Biochemist: What surface does this 90-residue minibinder cover on its target, a sinapine esterase from the IRL clade?

The target is: MVPGNFPLGCFAIYLTTYETKDKSQYDSAGCLKWLNEFSEFYNQKLQFEIQRLRGIHPHANIIYADYYNAALPLYHHPTKFGFTGLKSCCGKGGPYNYNASETCGKPGVLACDDPSKYISWDGLHLTEAAYGLIADVFKMSITITEVAFDFNIVKVFGLCKLSFELGFRSELRITRVPFPVTITTIM

The starting binder is: GLAGFSPEERRALITELLEIIDELFDPEDPADRAIAELFREFILAHPDGSAADALDLMIQTFGTGRTPDPELAEKRAKDFIERLRKAQKQ

Modelled complex:
């Protein structure tokens, strides 16, 4: 299973880092439009490369997990799902309870009383409650078989590495190897 | 943000941005090239958008330590981001 990227414009870390007074940069739920557009652009490129790999490896079960569209309603209608909004459960101040100088896990940084009411755990990771609502969609990993030097396979690994670095770490199990590369169905 | 610049200035800024992106990844790592290609394509598709913030996102995600001269690459990228952000405030 190859997970798509989340709506990063709704993440407390990026809402804090890229905060702007230009209100036209925010959607109706208060998410950063340009960064959600980036997530959509990333997901379109990833899906294109997955479709190409399916054509090359017709026996492989390569599944795209649309976590962007699974997660987006939580951020756009948080009270409908029992959440309070975009703020992090664990953090030390600011409009989103995220402070890059005082991150979760450092001394004096407190978690909220009830993490089940929050989508964001620490501004980058989601709470167990939010992951629970999203993670019922797909639970598979991808490993590319017998094509070590195919540029498009390397592009899929590059995009997955970017998703991993952007805070999808607990959901992503991609092994980057120089040669050989294996496609594995976990079912 | 490039709206505050003449067409000639925009071309020069886009050229500089593309050079900075190419300096921030390992040219011998095809996966890093794919990531740089993604950011390049995104920024070119949004020339009046949040180019400075997109470049900052790339730097925050990958750092600058994989180029031959990481101090120069970091300084060049930070100076470029600051110039764009100042222009966006106008």
């Amino acid at each position: 299973m190859v997970p798509g990227n989340f709506p990063l414009g709704c993440f407390a870390i990026y809402l804090t880092t890229y905060e702007t007074k230009d209100k036209s940069q925010y959607d109706s739920a208060g998410c950063l439009k340009w960064l959600n557009e980036f997530s959509e652009f990333y997901n379109q490129k990833l899906q294109f490369e997955i479709q190409r790999l399916r054509g090359i490896h017709p026996h492989a079960n390569i599944i795209y997990a649309d976590y962007y569209n699974a997660a987006l309603p939580l951020y756009h209608h948080p009270t409908k799902f029992g959440f309070t909004g975009l703020k992090s459960c664990c953090g030390k101040g600011g409009p989103y309870n995220y402070n890059a100088s005082e991150t979760c896990g450092k001394p004096g940084v407190l978690a909220c009383d009830d993490p089940s009411k929050y989508i964001s755990w620490d501004g980058l990771h989601l709470t167990e409650a939010a992951y629970g609502l999203i993670a019922d969609v797909f639970k598979m990993s991808i490993t590319i078989t017998e094509v070590a030097f195919d540029f498009n396979i390397v592009k899929v690994f590059g995009l997955c590495k970017l998703s991993f670095e952007l805070g999808f770490r607990s959901e992503l199990r991609i092994t980057r190897v120089p040669f050989p590369v294996t496609i594995t169905t976990i079912m | 943000g490039l709206a505050g610049f003449s067409p000639e200035e925009r071309r020069a800024l886009i050229t500089e941005l593309l050079e900075i992106i190419d300096e921030l990844f390992d040219p011998e790592d095809p996966a890093d090239r794919a990531i740089a290609e993604l950011f390049r394509e995104f920024i070119l598709a949004h020339p009046d958008g949040s180019a400075a913030d997109a470049l900052d996102l790339m730097i925050q995600t990958f750092g600058t330590g994989r180029t031959p001269d990481p101090e120069l690459a970091e300084k060049r990228a930070k100076d470029f981001i600051e110039r764009l952000r100042k222009a966006q405030k106008q």

Structural biologist: It covers a largely helical surface of aromatic and aliphatic side chains interspersed with charges, mainly using its second and third helices. All structures and binding changes here are computed rather than measured, reflecting how a model judges each variant's interface. Each round modifies the best design so far, which we call the reference.

Biochemist: We begin with L38F/F42H in helix 2. What do the original residues touch, and what happens?

Structural biologist: Binder L38 rests against target F38, F41, Y42, K45 and L159, and binder F42 against target W34, E37, F38 and F41. The calculation strongly disfavors the pair. It finds no reliable placement, so the new contacts are unknown. Polar histidine may suit this aromatic patch poorly, though either substitution could contribute.

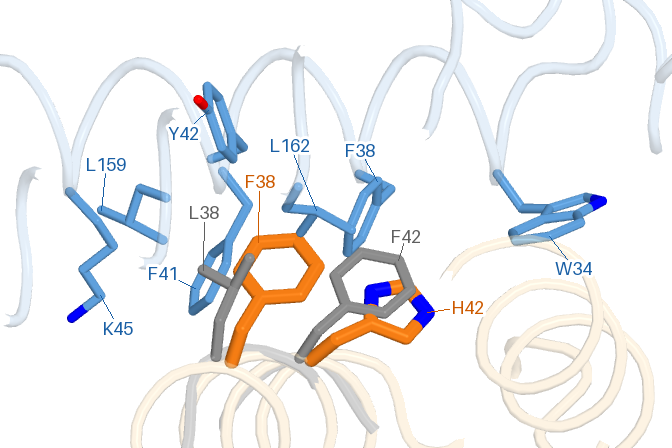
L38F/F42H is overlaid on the reference pose near target W34, F38 and F41, with old side chains gray, new ones orange and target residues blue. Dashes in these pictures mark polar contacts in a single prediction; the text counts only contacts that most of the models share.

Biochemist: What about F42E/A54S?

Structural biologist: Binder F42 lies on that same patch, while A54 in helix 3 grazes target W34. This too is strongly disfavored, and the binder's position is again uncertain. Burying a carboxylate among aromatic rings and near target E37 is a plausible cost, but the serine's effect cannot be separated.

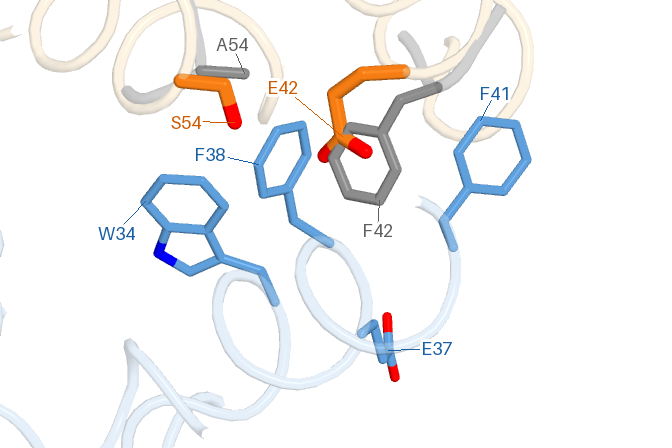
F42E/A54S is overlaid on the reference pose beside target W34, E37, F38 and F41.

Biochemist: How does D29S/E37R fare?

Structural biologist: Binder D29, in a loop, has no lasting target contact, whereas E37 in helix 2 forms a salt bridge with target K155. The variant is disfavored. Serine remains unengaged, arginine only brushes target E49, and the binder shifts, with L57 gaining target W34 and P30 losing target V154. Reversing a paired charge probably contributes.

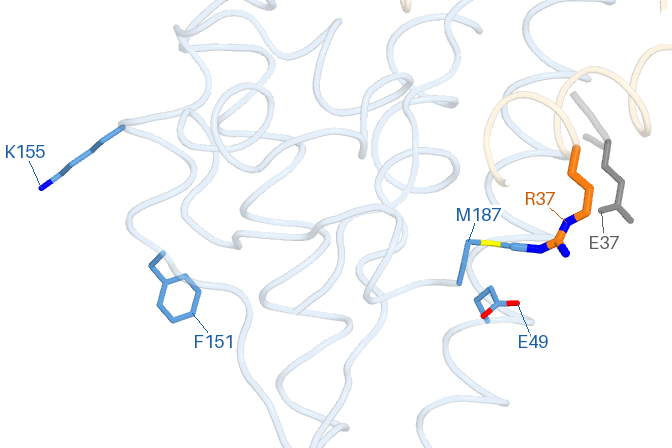
E37R is shown with target E49, F151 and K155.

Biochemist: And D29P/F39W?

Structural biologist: Alongside that free loop position, it changes binder F39, which sits in helix 2 against target F38 and L162. The calculation disfavors it by a wide margin and yields no dependable pose. Tryptophan may be too bulky, or proline may distort the loop.

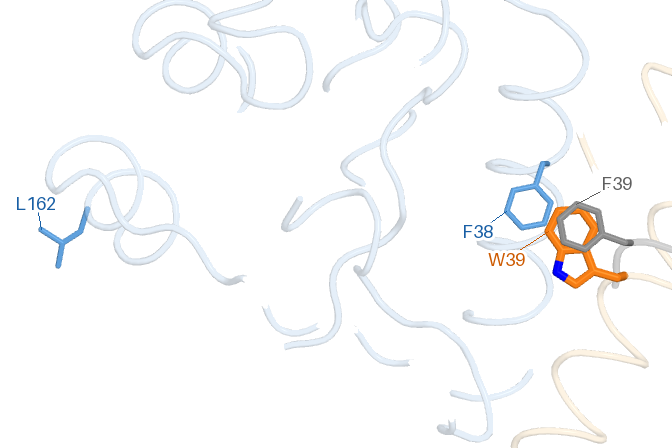
F39W is shown with target F38 and L162.

Biochemist: What happens with D53N/Q60R in helix 3?

Structural biologist: Binder D53 lies against target Y18 and W34, and Q60 just reaches that tyrosine. This pair is favored and becomes the reference. Asparagine keeps target W34 and arginine meets target T17, although binder S50 loses its packing against the tryptophan. Removing a charge beside aromatic rings may help, as may arginine's longer reach.

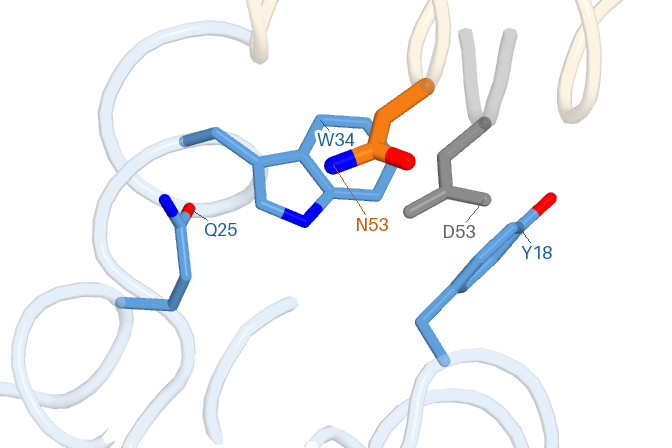
D53N appears beside target Y18, Q25 and W34.

Biochemist: On that background, what does S50Q/A54L do?

Structural biologist: Binder S50, in the loop before helix 3, and A54 both only skim target W34. The calculation favors the pair, so both carry forward. Glutamine hydrogen-bonds to target Q25 and leans on W34, leucine reaches target F38, and binder N53 gains target Y18. The longer side chains seem to fill unused space with suitable chemistry, though neither can take sole credit.

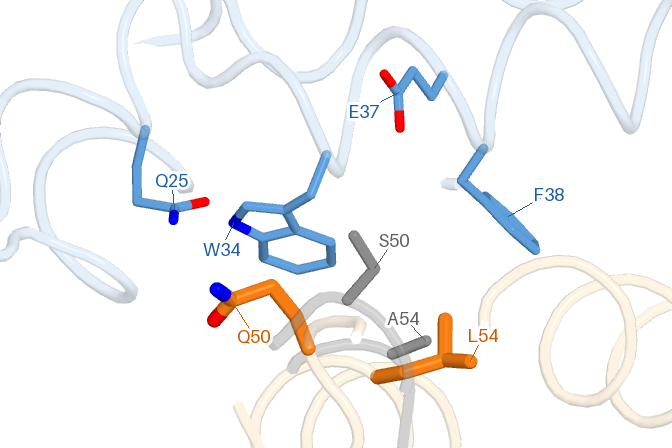
S50Q/A54L is drawn with target Q25, W34, E37 and F38.

Biochemist: How about A31Y/E41I in helix 2?

Structural biologist: Binder A31 lightly touches target V154 and G158, while E41 rests on target F41 and forms a salt bridge with K45. This round is disfavored. Tyrosine finds target P178, and isoleucine keeps target F41 but cannot pair with the lysine. The lost salt bridge may outweigh the added contact.

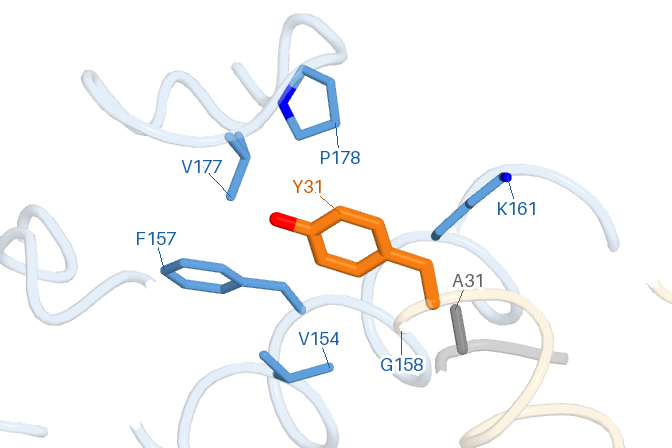
A31Y is shown near target V154, G158 and P178.

Biochemist: What of E41P/F42I?

Structural biologist: Binder E41 has those same partners, and F42 now contacts target E37, F38 and F41. The calculation disfavors the change. Isoleucine retains these neighbors and proline still touches target F41, but the salt bridge disappears. The binder also moves, separating its P30, A34 and L38 from target V154, K155 and K45, respectively. Proline lacks a backbone amide hydrogen, so it may additionally disturb helix 2.

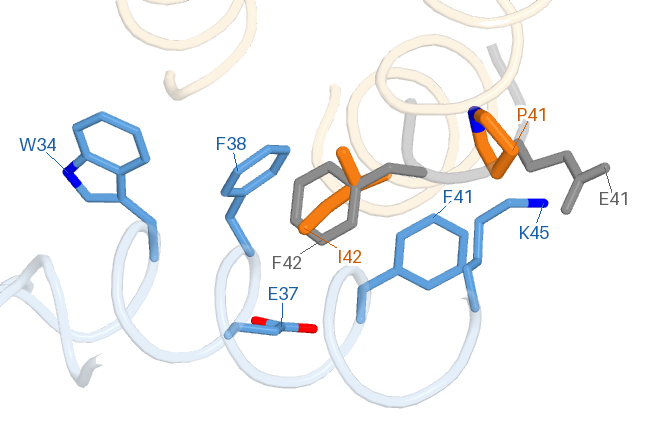
E41P/F42I is drawn with target E37, F38, F41 and K45.

Biochemist: What does N53G do alone?

Structural biologist: Binder N53 lies against target Y18 and W34. Glycine is neither favored nor disfavored, so asparagine stays. With only faint contact left to either ring, this side chain's packing appears dispensable.

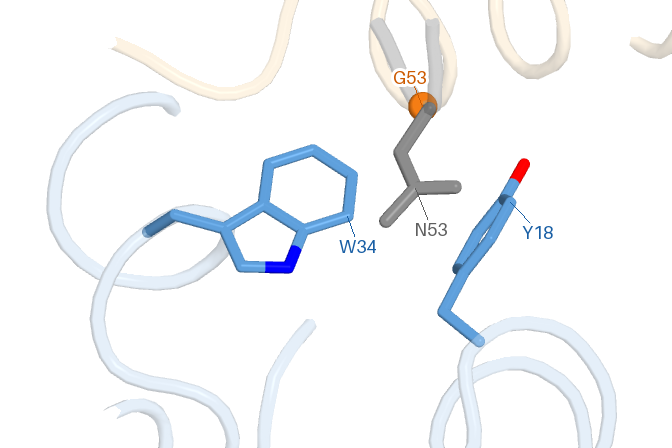
N53G appears beside target Y18 and W34.

Biochemist: And A31L/F39R?

Structural biologist: Binder A31 grazes target V154 and G158, and F39 nestles against target F38 and L162. The calculation strongly disfavors this variant. Leucine contacts target G158 and K161, but arginine gives up the phenylalanine's partners and scarcely reaches target L166. Binder A34 also loses target K155. Placing a charge at a hydrophobic site is the likelier problem, although it is not isolated here.

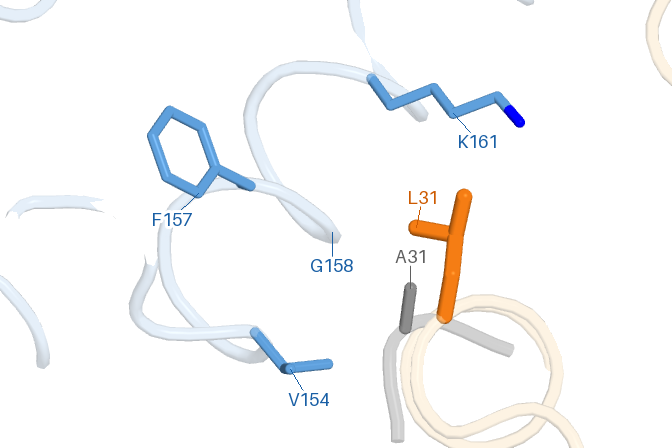
A31L is shown with target V154, G158 and K161.

Biochemist: What about the loop substitutions Q50N/R66H?

Structural biologist: Binder Q50 hydrogen-bonds to target Q25 and touches W34, while R66 sits near the similarly charged target K161. The calculation is essentially indifferent, and the reference stands. Neither new residue holds a target contact, and the pose shifts, with binder P30 and A34 leaving target V154 and K155. Relief of repulsion might offset the losses, or these contacts may matter little.

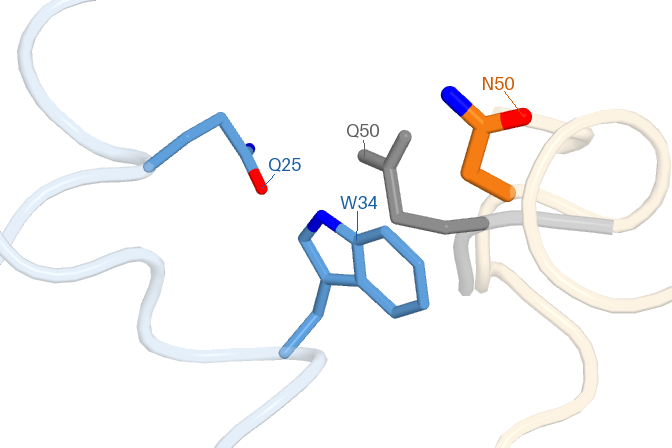
Q50N is drawn beside target Q25 and W34.

Biochemist: How does I35M/D56Y come out?

Structural biologist: Binder I35 in helix 2 contacts target G158 and L162, and D56 in helix 3 both touches and hydrogen-bonds to target Y18. The pair is heavily disfavored. Methionine keeps only target L162, while tyrosine lies against target T17 and Y18 without the hydrogen bond. Binder P30 and L38 lose target V154 and L159. Either the missing bond or the loss of isoleucine's branched shape could be responsible.

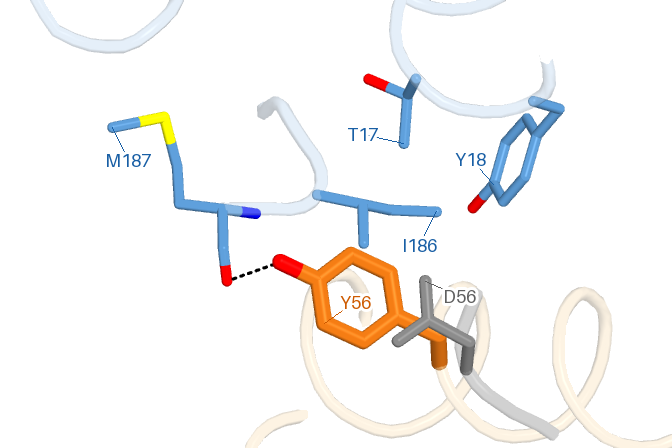
D56Y is shown near target T17 and Y18.

Biochemist: What happens with Q50L/N53M?

Structural biologist: Binder Q50 engages target Q25 and W34, and N53 touches target Y18 and W34. The calculation strongly disfavors the replacements. Both contact only the tryptophan, so the hydrogen bond is gone, and binder L54 comes off target F38. Earlier rounds shed contacts at these positions without a net penalty, so the losses explain this only partly. The greasier pair may seat helix 3 less well.

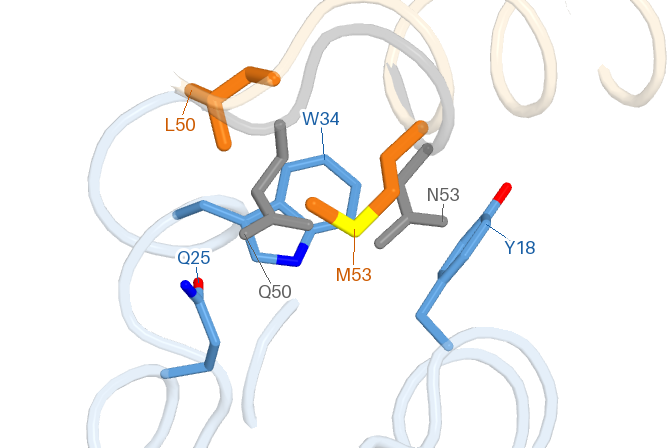
Q50L/N53M appears with target Y18, Q25 and W34.

Biochemist: And R33M by itself?

Structural biologist: Binder R33 in helix 2 has only a glancing contact with target F151. The result is neutral, and arginine is retained. Methionine makes no persistent contact, consistent with a peripheral position.

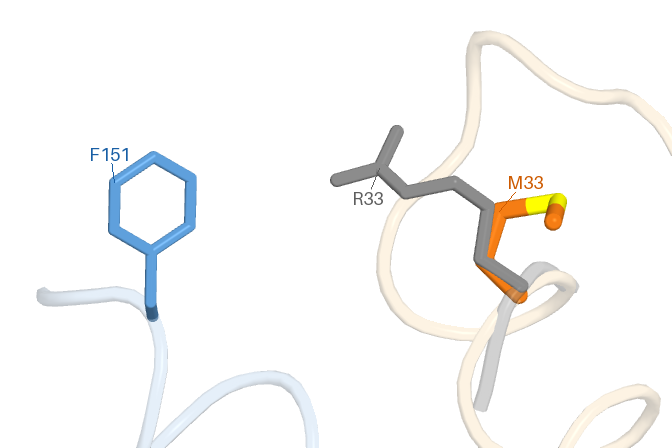
R33M is drawn with target F151.

Biochemist: What does A34Y/L38F give?

Structural biologist: In helix 2, binder A34 touches target K155, and L38 sits among target F38, F41, Y42, K45 and L159. The calculation shows no real preference, so neither is kept. Phenylalanine preserves the leucine's partners, while tyrosine hydrogen-bonds to target E49 and rests against it and C160. Binder P30 loses target V154. The leucine's site apparently accepts a ring in this background, which casts more suspicion on F42H in the first round.

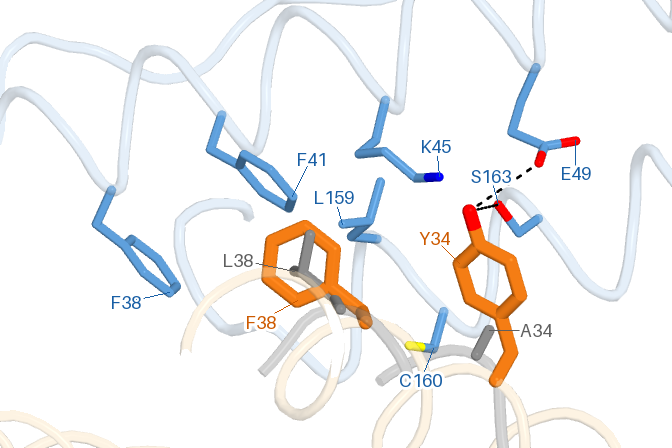
A34Y/L38F is shown with target F38, F41, K45, E49 and C160.

Biochemist: How about F42K/L57Y?

Structural biologist: Binder F42 contacts target E37, F38 and F41, while L57 in helix 3 touches target Y14 and makes a backbone hydrogen bond to Y18. The calculation disfavors this pair. Lysine keeps the two phenylalanines but loses target E37. Tyrosine preserves the leucine's interactions and adds target L8, L35 and F38, yet the binder shifts, its A34 and L38 losing target K155 and L159. Lysine may replace a ring poorly, or tyrosine may push the binder aside.

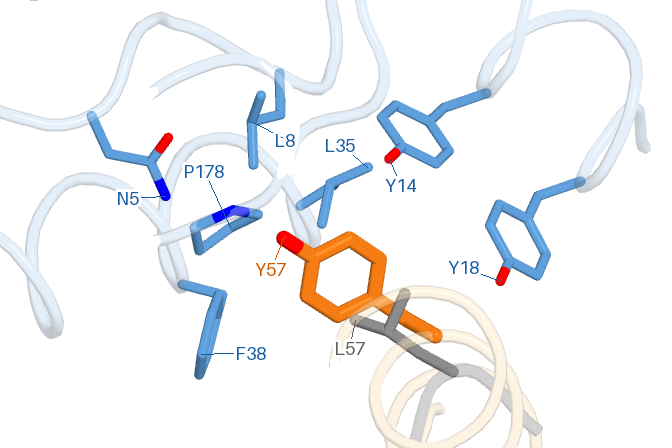
L57Y is drawn among target L8, Y14, Y18, L35 and F38.

Biochemist: What does A51Q do?

Structural biologist: Binder A51, in helix 3, has no regular partner on the target. The substitution is favored and joins the reference. Glutamine has no regular partner either, but the pose changes, and binder P30, A34 and L38 lose target V154, K155 and L159, respectively. The contacts do not explain the gain.

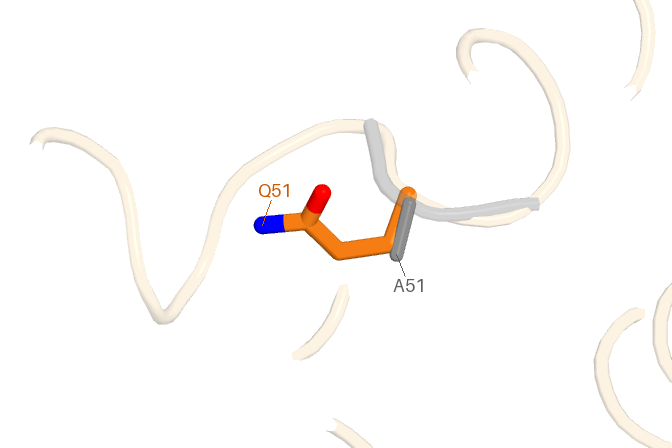
A51Q is shown with no target residue close enough to draw.

Biochemist: Which design comes out best overall?

Structural biologist: The one carrying S50Q/A51Q/D53N/A54L/Q60R. The calculation strongly favors it over the start, and its interface is predicted with confidence.

Its sequence is: GLAGFSPEERRALITELLEIIDELFDPEDPADRAIAELFREFILAHPDGQQANLLDLMIRTFGTGRTPDPELAEKRAKDFIERLRKAQKQ

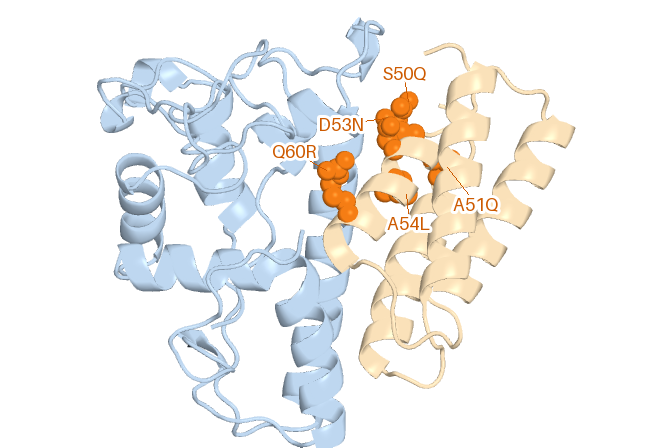
The whole final complex has the target in pale blue and the binder in pale orange, with side chains that differ from the start as orange spheres.

Biochemist: So what does this target want from a binder?

Structural biologist: The predictions favor a hydrophobic center over target F38 and F41. Binder L38, F39 and F42 supply it from helix 2, while L54 and L57 join from helix 3, the latter also reaching target Y14. Phenylalanine appears tolerable at binder position 38, but every variant replacing binder F39 or F42 is disfavored, always with a second substitution present.

Around that center, the favored designs keep polar partners: binder E41 for the salt bridge to target K45, and binder D56 for the hydrogen bond to target Y18. Near target W34, the best design has neutral amides at binder positions 50 and 53, although glycine serves at 53, and Q50 ends up touching target Q25 without its hydrogen bond. Glutamine is also favored at binder position 51, perhaps indirectly.

The predictions argue against charges at binder positions 39 and 42, proline within helix 2, making positions 50 and 53 hydrophobic together, and trading salt bridges or the side-chain bond to target Y18 for bulk. Extra contacts alone do not ensure better predicted binding.